Client: The target is the hydrogenase maturation factor HypA from Actinomycetes.

Target sequence: MHELAIAESIVDAVCDKAVGRRVHRVTLRVGALTAVVPEAMRFCFDLAVEGTVADGAALEIVELPGAASCRSCGATVMLESPILLCSCGSADLAVTAGRELQIVSMEVG

Starting minibinder: QVSRALREVESRTRARATARREGRRSRVTITIPAGASRREKKRTYKIVMSLLEAEGFRVRVEPGEPANRNRRRPMLLNLVVQ

Modelled complex:
């Protein structure tokens, strides 16, 4: 249950970037490999924004799939879990997507 | 048993817990009273999750009402527990 700590870090960054302006919307990009549960994140975000310039802000979560490139066969492997295994039998994968946890935009004013 | 964990939540916090059995899982609503401080809300969330996980339950947070900006209303935490 790390969503509360993550939400607090996100809100700190949002407030730093807002420079005193009110924040009305925050958009996050969240990769499938982060194990972040969106509904828990929404609840924790609402807790974390209380009393800040982001209090009452809408949270938009854009979920992104996981993907890797197999170093053995060159195939693109879509990852639905943290299990990193290519259909060729190799575990030598380079993760190319799915670890995102970032603020992509915010609406202020 | 879910009931034991929920009674412990109620003994350690001001929150109220209701549960409805749904097959092998329970739908639980934790109601954090109106006027609760940010610190109290965070503490309540941590206690709920910690107690349910310590009893061996799998806990999934469910979608709730749209963000509640009216602090005069209780805050609801909706869970599926199995």
């Amino acid at each position: 249950m790390h969503e509360l700590a993550i939400a607090e870090s996100i809100v700190d960054a949002v407030c730093d970037k807002a420079v005193g302006r009110r924040v009305h919307r925050v958009t996050l990009r969240v990769g499938a490999l982060t194990a972040v549960v969106p509904e828990a994140m929404r609840f924790c975000f609402d807790l974390a924004v209380e009393g800040t310039v982001a209090d009452g802000a809408a949270l938009e979560i854009v979920e992104l799939p996981g993907a890797a490139s197999c170093r053995s066969c060159g195939a693109t492997v879509m990852l639905e879990s943290p299990i990193l295994l290519c259909s060729c039998g190799s575990a030598d994968l380079a993760v190319t997507a799915g670890r995102e946890l970032q603020i992509v935009s915010m609406e202020v004013g | 048993q879910v009931s034991r964990a929920l009674r412990e939540v109620e003994s350690r916090t001001r929150a109220r817990a209701t549960a409805r059995r749904e097959g092998r899982r329970s739908r639980v609503t934790i109601t954090i009273p109106a006027g609760a401080s940010r610190r109290e809300k965070k503490r309540t969330y941590k206690i709920v999750m910690s107690l349910l996980e310590a009893e061996g339950f799998r806990v999934r947070v469910e979608p709730g009402e749209p963000a509640n900006r009216n602090r005069r209303r209780p805050m609801l935490l909706n869970l599926v527990v199995q």

Consultant: All the structures and binding changes here are computed, reflecting how a model rates each mutant's interface, and none is measured.

Client: With the starting design as the template, where does a mutant with M49A and P63A stand in binding the target?

Consultant: Behind the template, by prediction. The binder's Met49, in its second helix, grazes target Met1, and its loop residue Pro63 rests against target Glu39. With both cut down to alanine, the model finds no reliable placement for the binder. Lost contact surface or a looser loop could be responsible, but neither substitution can be blamed alone.

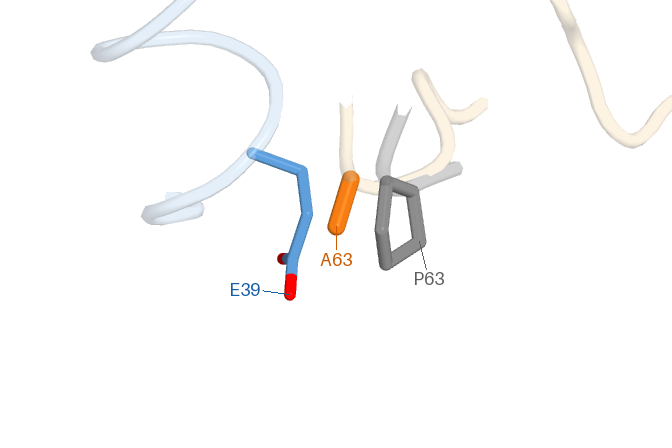
P63A near target Glu39, with the mutant laid onto the earlier pose, the old side chain in gray, the new in orange and the target's residues in blue. Throughout, dashed lines are the polar contacts of just the one model drawn; the text follows the consensus of the predictions, so the two can differ.

Client: If the binder carried P63R and R69K, would its binding get stronger?

Consultant: No, predicted binding stays about the same. Binder Arg63 only brushes target Glu39, where proline sits snugly. At loop position 69, arginine has no steady partner, while lysine lies against target Gly56. A small loss and a small gain may cancel, and the template is unchanged.

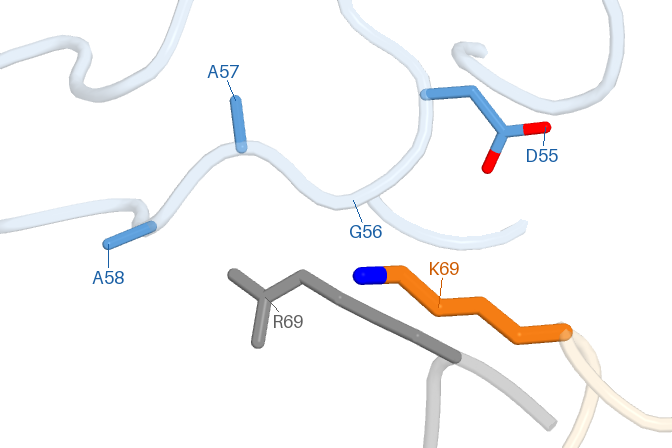
R69K beside target Asp55, Gly56, Ala57 and Ala58.

Client: Is the K46R mutant a stronger or weaker binder than the template?

Consultant: Neither, it is predicted to be about on par. In the binder's second helix, Arg46 keeps the lysine's contact with target Leu4 and adds a salt bridge to target Glu8. Binder Lys42 already pairs with that glutamate, which may be why another positive charge adds little. The substitution is not kept.

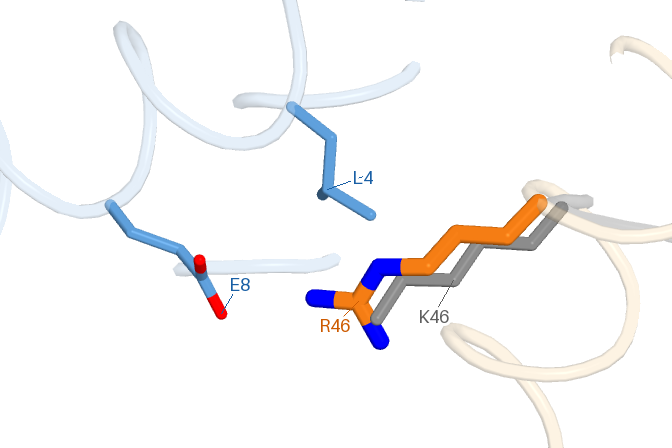
K46R with target Leu4 and Glu8.

Client: Were the binder to carry K41E and R69M, how would it fare?

Consultant: Likely far worse than the template, according to the model, which cannot settle on a bound arrangement. Binder Lys41, in the second helix, lies against target Leu47 and forms a salt bridge with target Glu50. Glutamate there would set like charges together. That is a plausible cause, since binder Arg69 has no steady contact to lose, though the pair leaves it unproven.

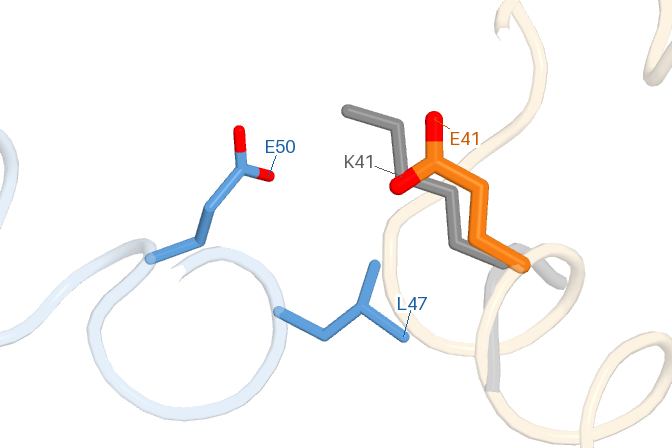
K41E with target Leu47 and Glu50.

Client: Where does K41F alone stand relative to the template?

Consultant: Far behind in predicted binding, again with no dependable pose. Phenylalanine is hydrophobic enough for target Leu47, but it is bulky and cannot pair with target Glu50. I infer that this spot suits lysine's combination of a slim hydrocarbon stem and a positive tip.

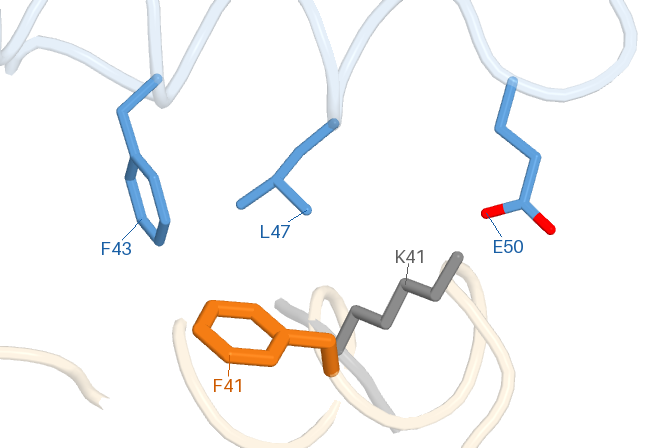
K41F among target Phe43, Leu47 and Glu50.

Client: Would K46R together with G64P strengthen binding?

Consultant: Yes, it is predicted to get stronger, and this mutant becomes the template. Binder Arg46 again touches target Leu4 and bridges to Glu8. In the binder's loop, Gly64 has no steady contact, whereas Pro64 nestles against target Arg42 and Phe43. Binder Met75 loses its contact with target Leu47. Since K46R alone makes little difference, the proline probably supplies the gain, alone or in concert with the arginine. Its ring offers nonpolar surface and may stiffen the loop.

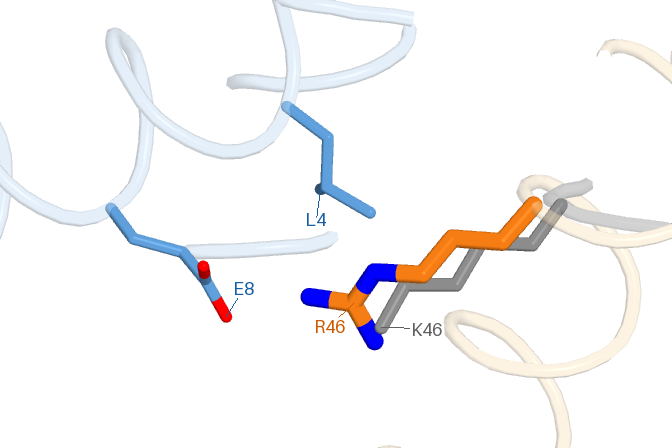
K46R with target Leu4 and Glu8.

Client: Is P63F stronger or weaker than this new template?

Consultant: Much weaker, as predicted. Binder Pro63 sits against target Glu39, and with phenylalanine there the model cannot place the binder with confidence. Size alone is a poor explanation, because arginine is tolerated in the earlier mutant with R69K. A rigid aromatic ring may simply be harder to accommodate beside that acidic residue.

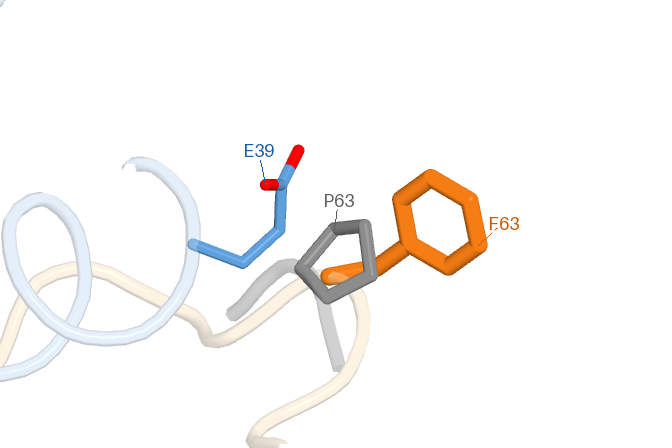
P63F near target Glu39, with the mutant laid onto the earlier pose.

Client: How would the binder fare with E53Q?

Consultant: Likely on par with the template, the model says. Position 53, in the binder's second helix, only skims target Met1 as either glutamate or glutamine. Its charge seems to matter little, and Glu53 stays.

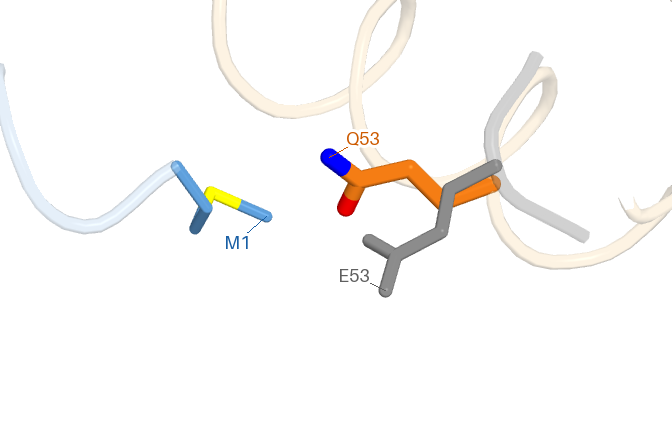
E53Q near target Met1.

Client: Where does R69F stand against the template?

Consultant: Far behind, by prediction. In the present template, binder Arg69 is well engaged: it forms a salt bridge with target Asp46, hydrogen bonds to the backbone of target Gly56 and Ala57, and lies against Gly56. Phenylalanine merely leans on Asp46. It has neither a charge nor hydrogen bond donors in its side chain, which probably explains the drop.

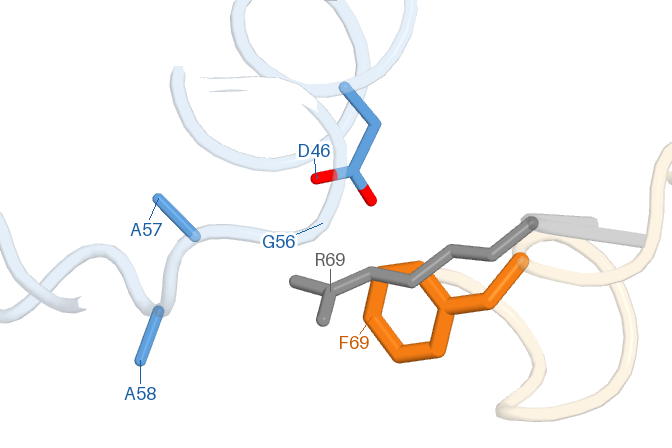
R69F among target Asp46, Gly56, Ala57 and Ala58.

Client: If the binder carried K42T, would binding get stronger?

Consultant: Yes, the prediction is stronger, and K42T joins the template. In the binder's second helix, Thr42 keeps the lysine's contacts with target Leu4 and Leu47 but gives up the salt bridge to Glu8. On the binder's strands, Val61 gains contact with target Phe43, and Met75 returns to target Leu47. With binder Arg46 available to pair with Glu8, a compact side chain may let the hydrophobic surfaces fit together better.

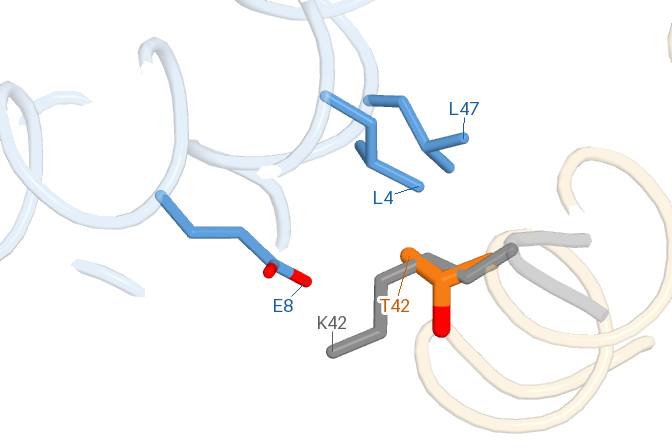
K42T with target Leu4, Glu8 and Leu47.

Client: On that template, is E53Q stronger or weaker?

Consultant: Neither, its predicted binding is again about the same. Both binder side chains make only glancing contact with target Met1, so the template keeps its glutamate.

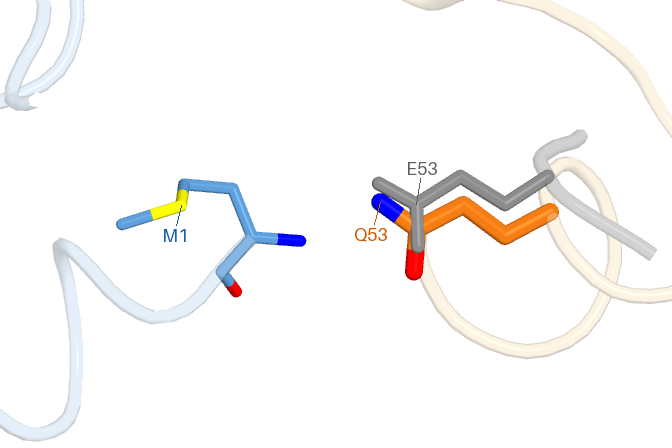
E53Q beside target Met1.

Client: Were the binder to carry S3A, how would it do?

Consultant: Likely on par with the template in the model. Position 3, in the binder's first helix, has no lasting target contact as serine or alanine. Binder Glu53 settles against target Met1, without evident benefit, and the substitution is left out.

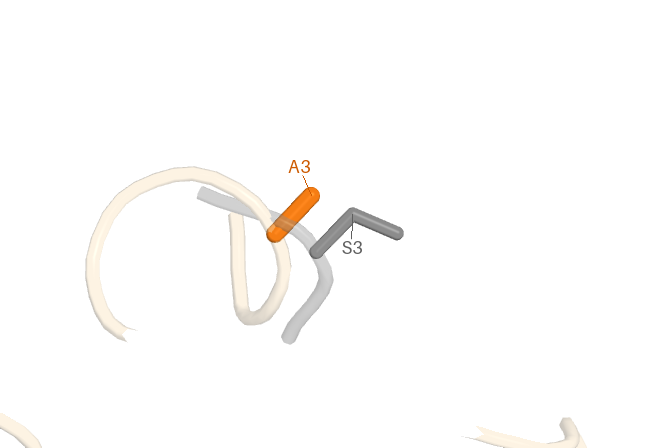
S3A, with no target residue close enough to be drawn.

Client: Where does a mutant with Y45W and E53R stand?

Consultant: It is predicted to fall behind the template. Binder Tyr45, in the second helix, fits against target Leu4, Phe43 and Cys44. Tryptophan keeps those neighbours and also reaches target Ala40, but binder Val61 loses target Phe43. Binder Arg53, like the glutamate, hardly reaches target Met1. The larger ring may disturb the surrounding fit, although the charge reversal at 53 could also contribute.

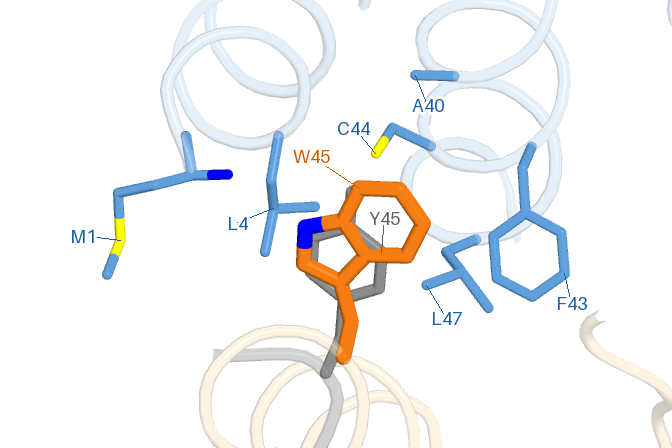
Y45W among target Met1, Leu4, Ala40, Phe43, Cys44 and Leu47.

Client: Would R46M with R69T make binding stronger?

Consultant: No, it is expected to weaken sharply instead. Binder Met46 touches target Met1 and Leu4 but cannot bridge to Glu8. Binder Thr69 keeps contact with target Gly56 while losing the Asp46 salt bridge and the backbone hydrogen bonds. Elsewhere, binder Thr42 leaves target Leu47, and binder Val61 trades target Phe43 for Glu39. The result at 69 echoes R69F, but the damage cannot be divided between the two substitutions.

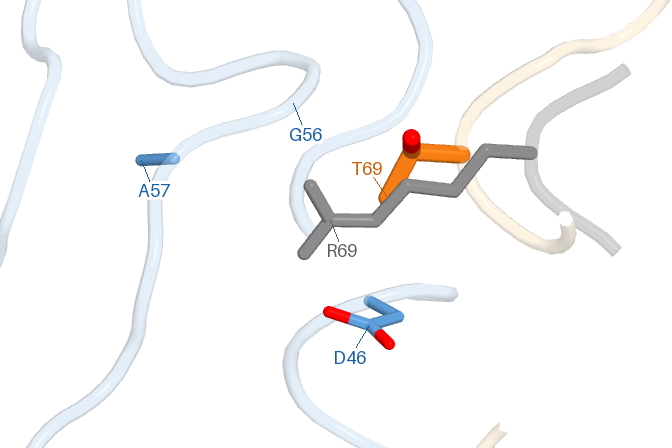
R69T with target Asp46, Gly56 and Ala57.

Client: Is G35S a stronger or weaker binder than the template?

Consultant: Stronger, by prediction, so it becomes the template. This binder loop position has no steady target contact as glycine or serine, and the changes appear elsewhere. Binder Pro64 now meets target Asp46. Binder Arg71 gives up a salt bridge with target Glu50 and gains one with Asp46, along with a hydrogen bond to that residue's backbone. Serine may restrict the loop's flexibility, but the contacts do not show how the effect travels.

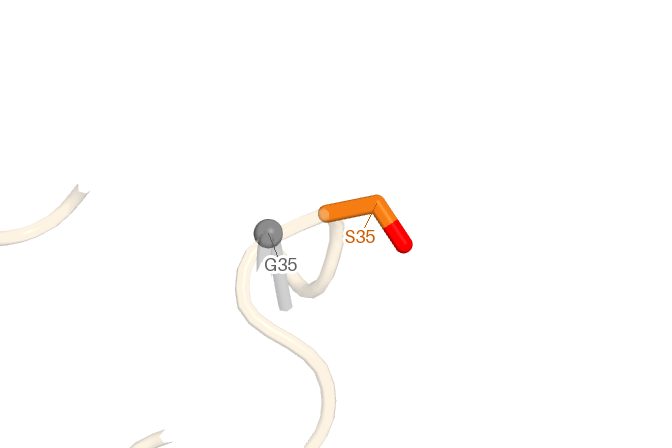
G35S, with no target residue near enough to be drawn.

Client: How would the binder fare with R71E?

Consultant: Likely far worse, on the model's estimate. From its loop, binder Arg71 bridges to target Asp46 and Asp55, hydrogen bonds to the Asp46 backbone and lies along target Glu50. Glutamate holds none of these contacts, presumably because that acidic patch repels it. Binder Val61 and Pro64 also lose target Phe43, and Pro64 loses target Arg42. A new contact between binder Arg46 and target Met1 does not compensate.

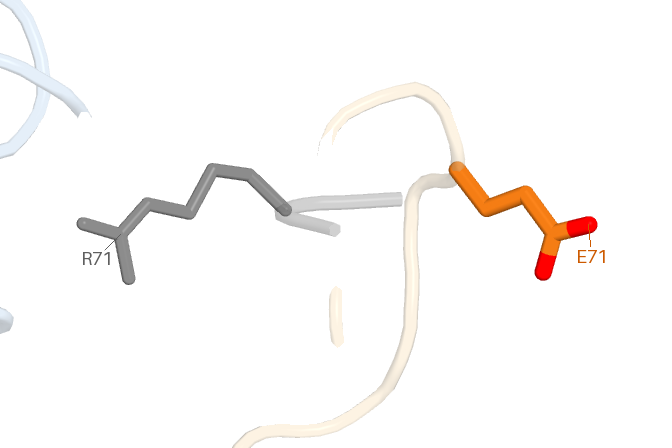
R71E, with the old binder laid onto the new pose and no target residue close enough to be drawn.

Client: Where does T42K stand relative to the template?

Consultant: Behind it, as computed. Binder Lys42 still touches target Leu4 and Leu47 and restores the Glu8 salt bridge. Binder Arg38 also gains a hydrogen bond to the backbone of target Ala48, and Val61 picks up target Glu39. However, Val61 loses target Phe43, binder Pro64 leaves target Asp46, and binder Lys41 lies less closely against target Glu50. This agrees with K42T and suggests that the overall fit matters more here than an extra charge pair.

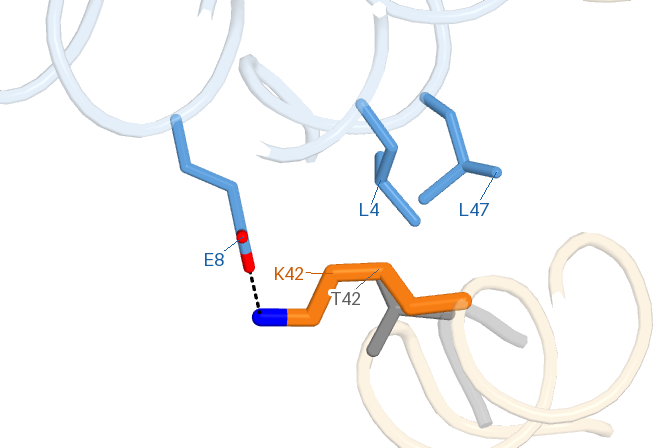
T42K with target Leu4, Glu8 and Leu47.

Client: Which design is the best overall?

Consultant: The template carrying G35S, K42T, K46R and G64P. It is predicted to bind far better than the starting design, with a confidently modelled interface.

Its sequence is: QVSRALREVESRTRARATARREGRRSRVTITIPASASRREKTRTYRIVMSLLEAEGFRVRVEPPEPANRNRRRPMLLNLVVQ

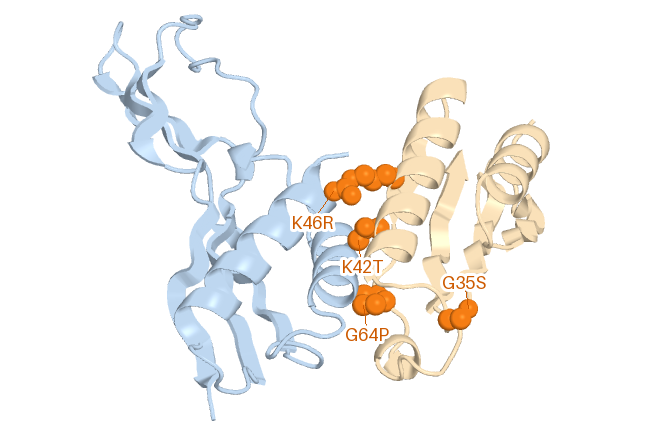
The whole final complex, with the target in pale blue, the binder in pale orange and the side chains that differ from the start as orange spheres.

Client: What does this target want from a binder?

Consultant: The predictions favor close coverage of the target's hydrophobic patch at Leu4, Phe43, Cys44 and Leu47. The binder supplies it with an aromatic Tyr45, a compact Thr42 and the nonpolar strand residues Val61, Met75 and Leu77. Its Pro63 and Pro64 extend the contact toward target Glu39 and Arg42.

Around that patch, they favor long, positive side chains facing the target's acids: binder Lys41 at Glu50, Arg46 at Glu8, Arg69 at Asp46 and the nearby loop backbone, and Arg71 at Asp46 and Asp55. Away from the interface, serine is preferred to glycine at binder position 35, while the modest changes at 3 and 53 make little difference alone.

The predictions argue against phenylalanine at binder positions 41, 63 and 69, glutamate at 71, and lysine at 42 once Arg46 is present. Glutamate at 41 and tryptophan at 45 also look unfavorable, though each appears only alongside another substitution.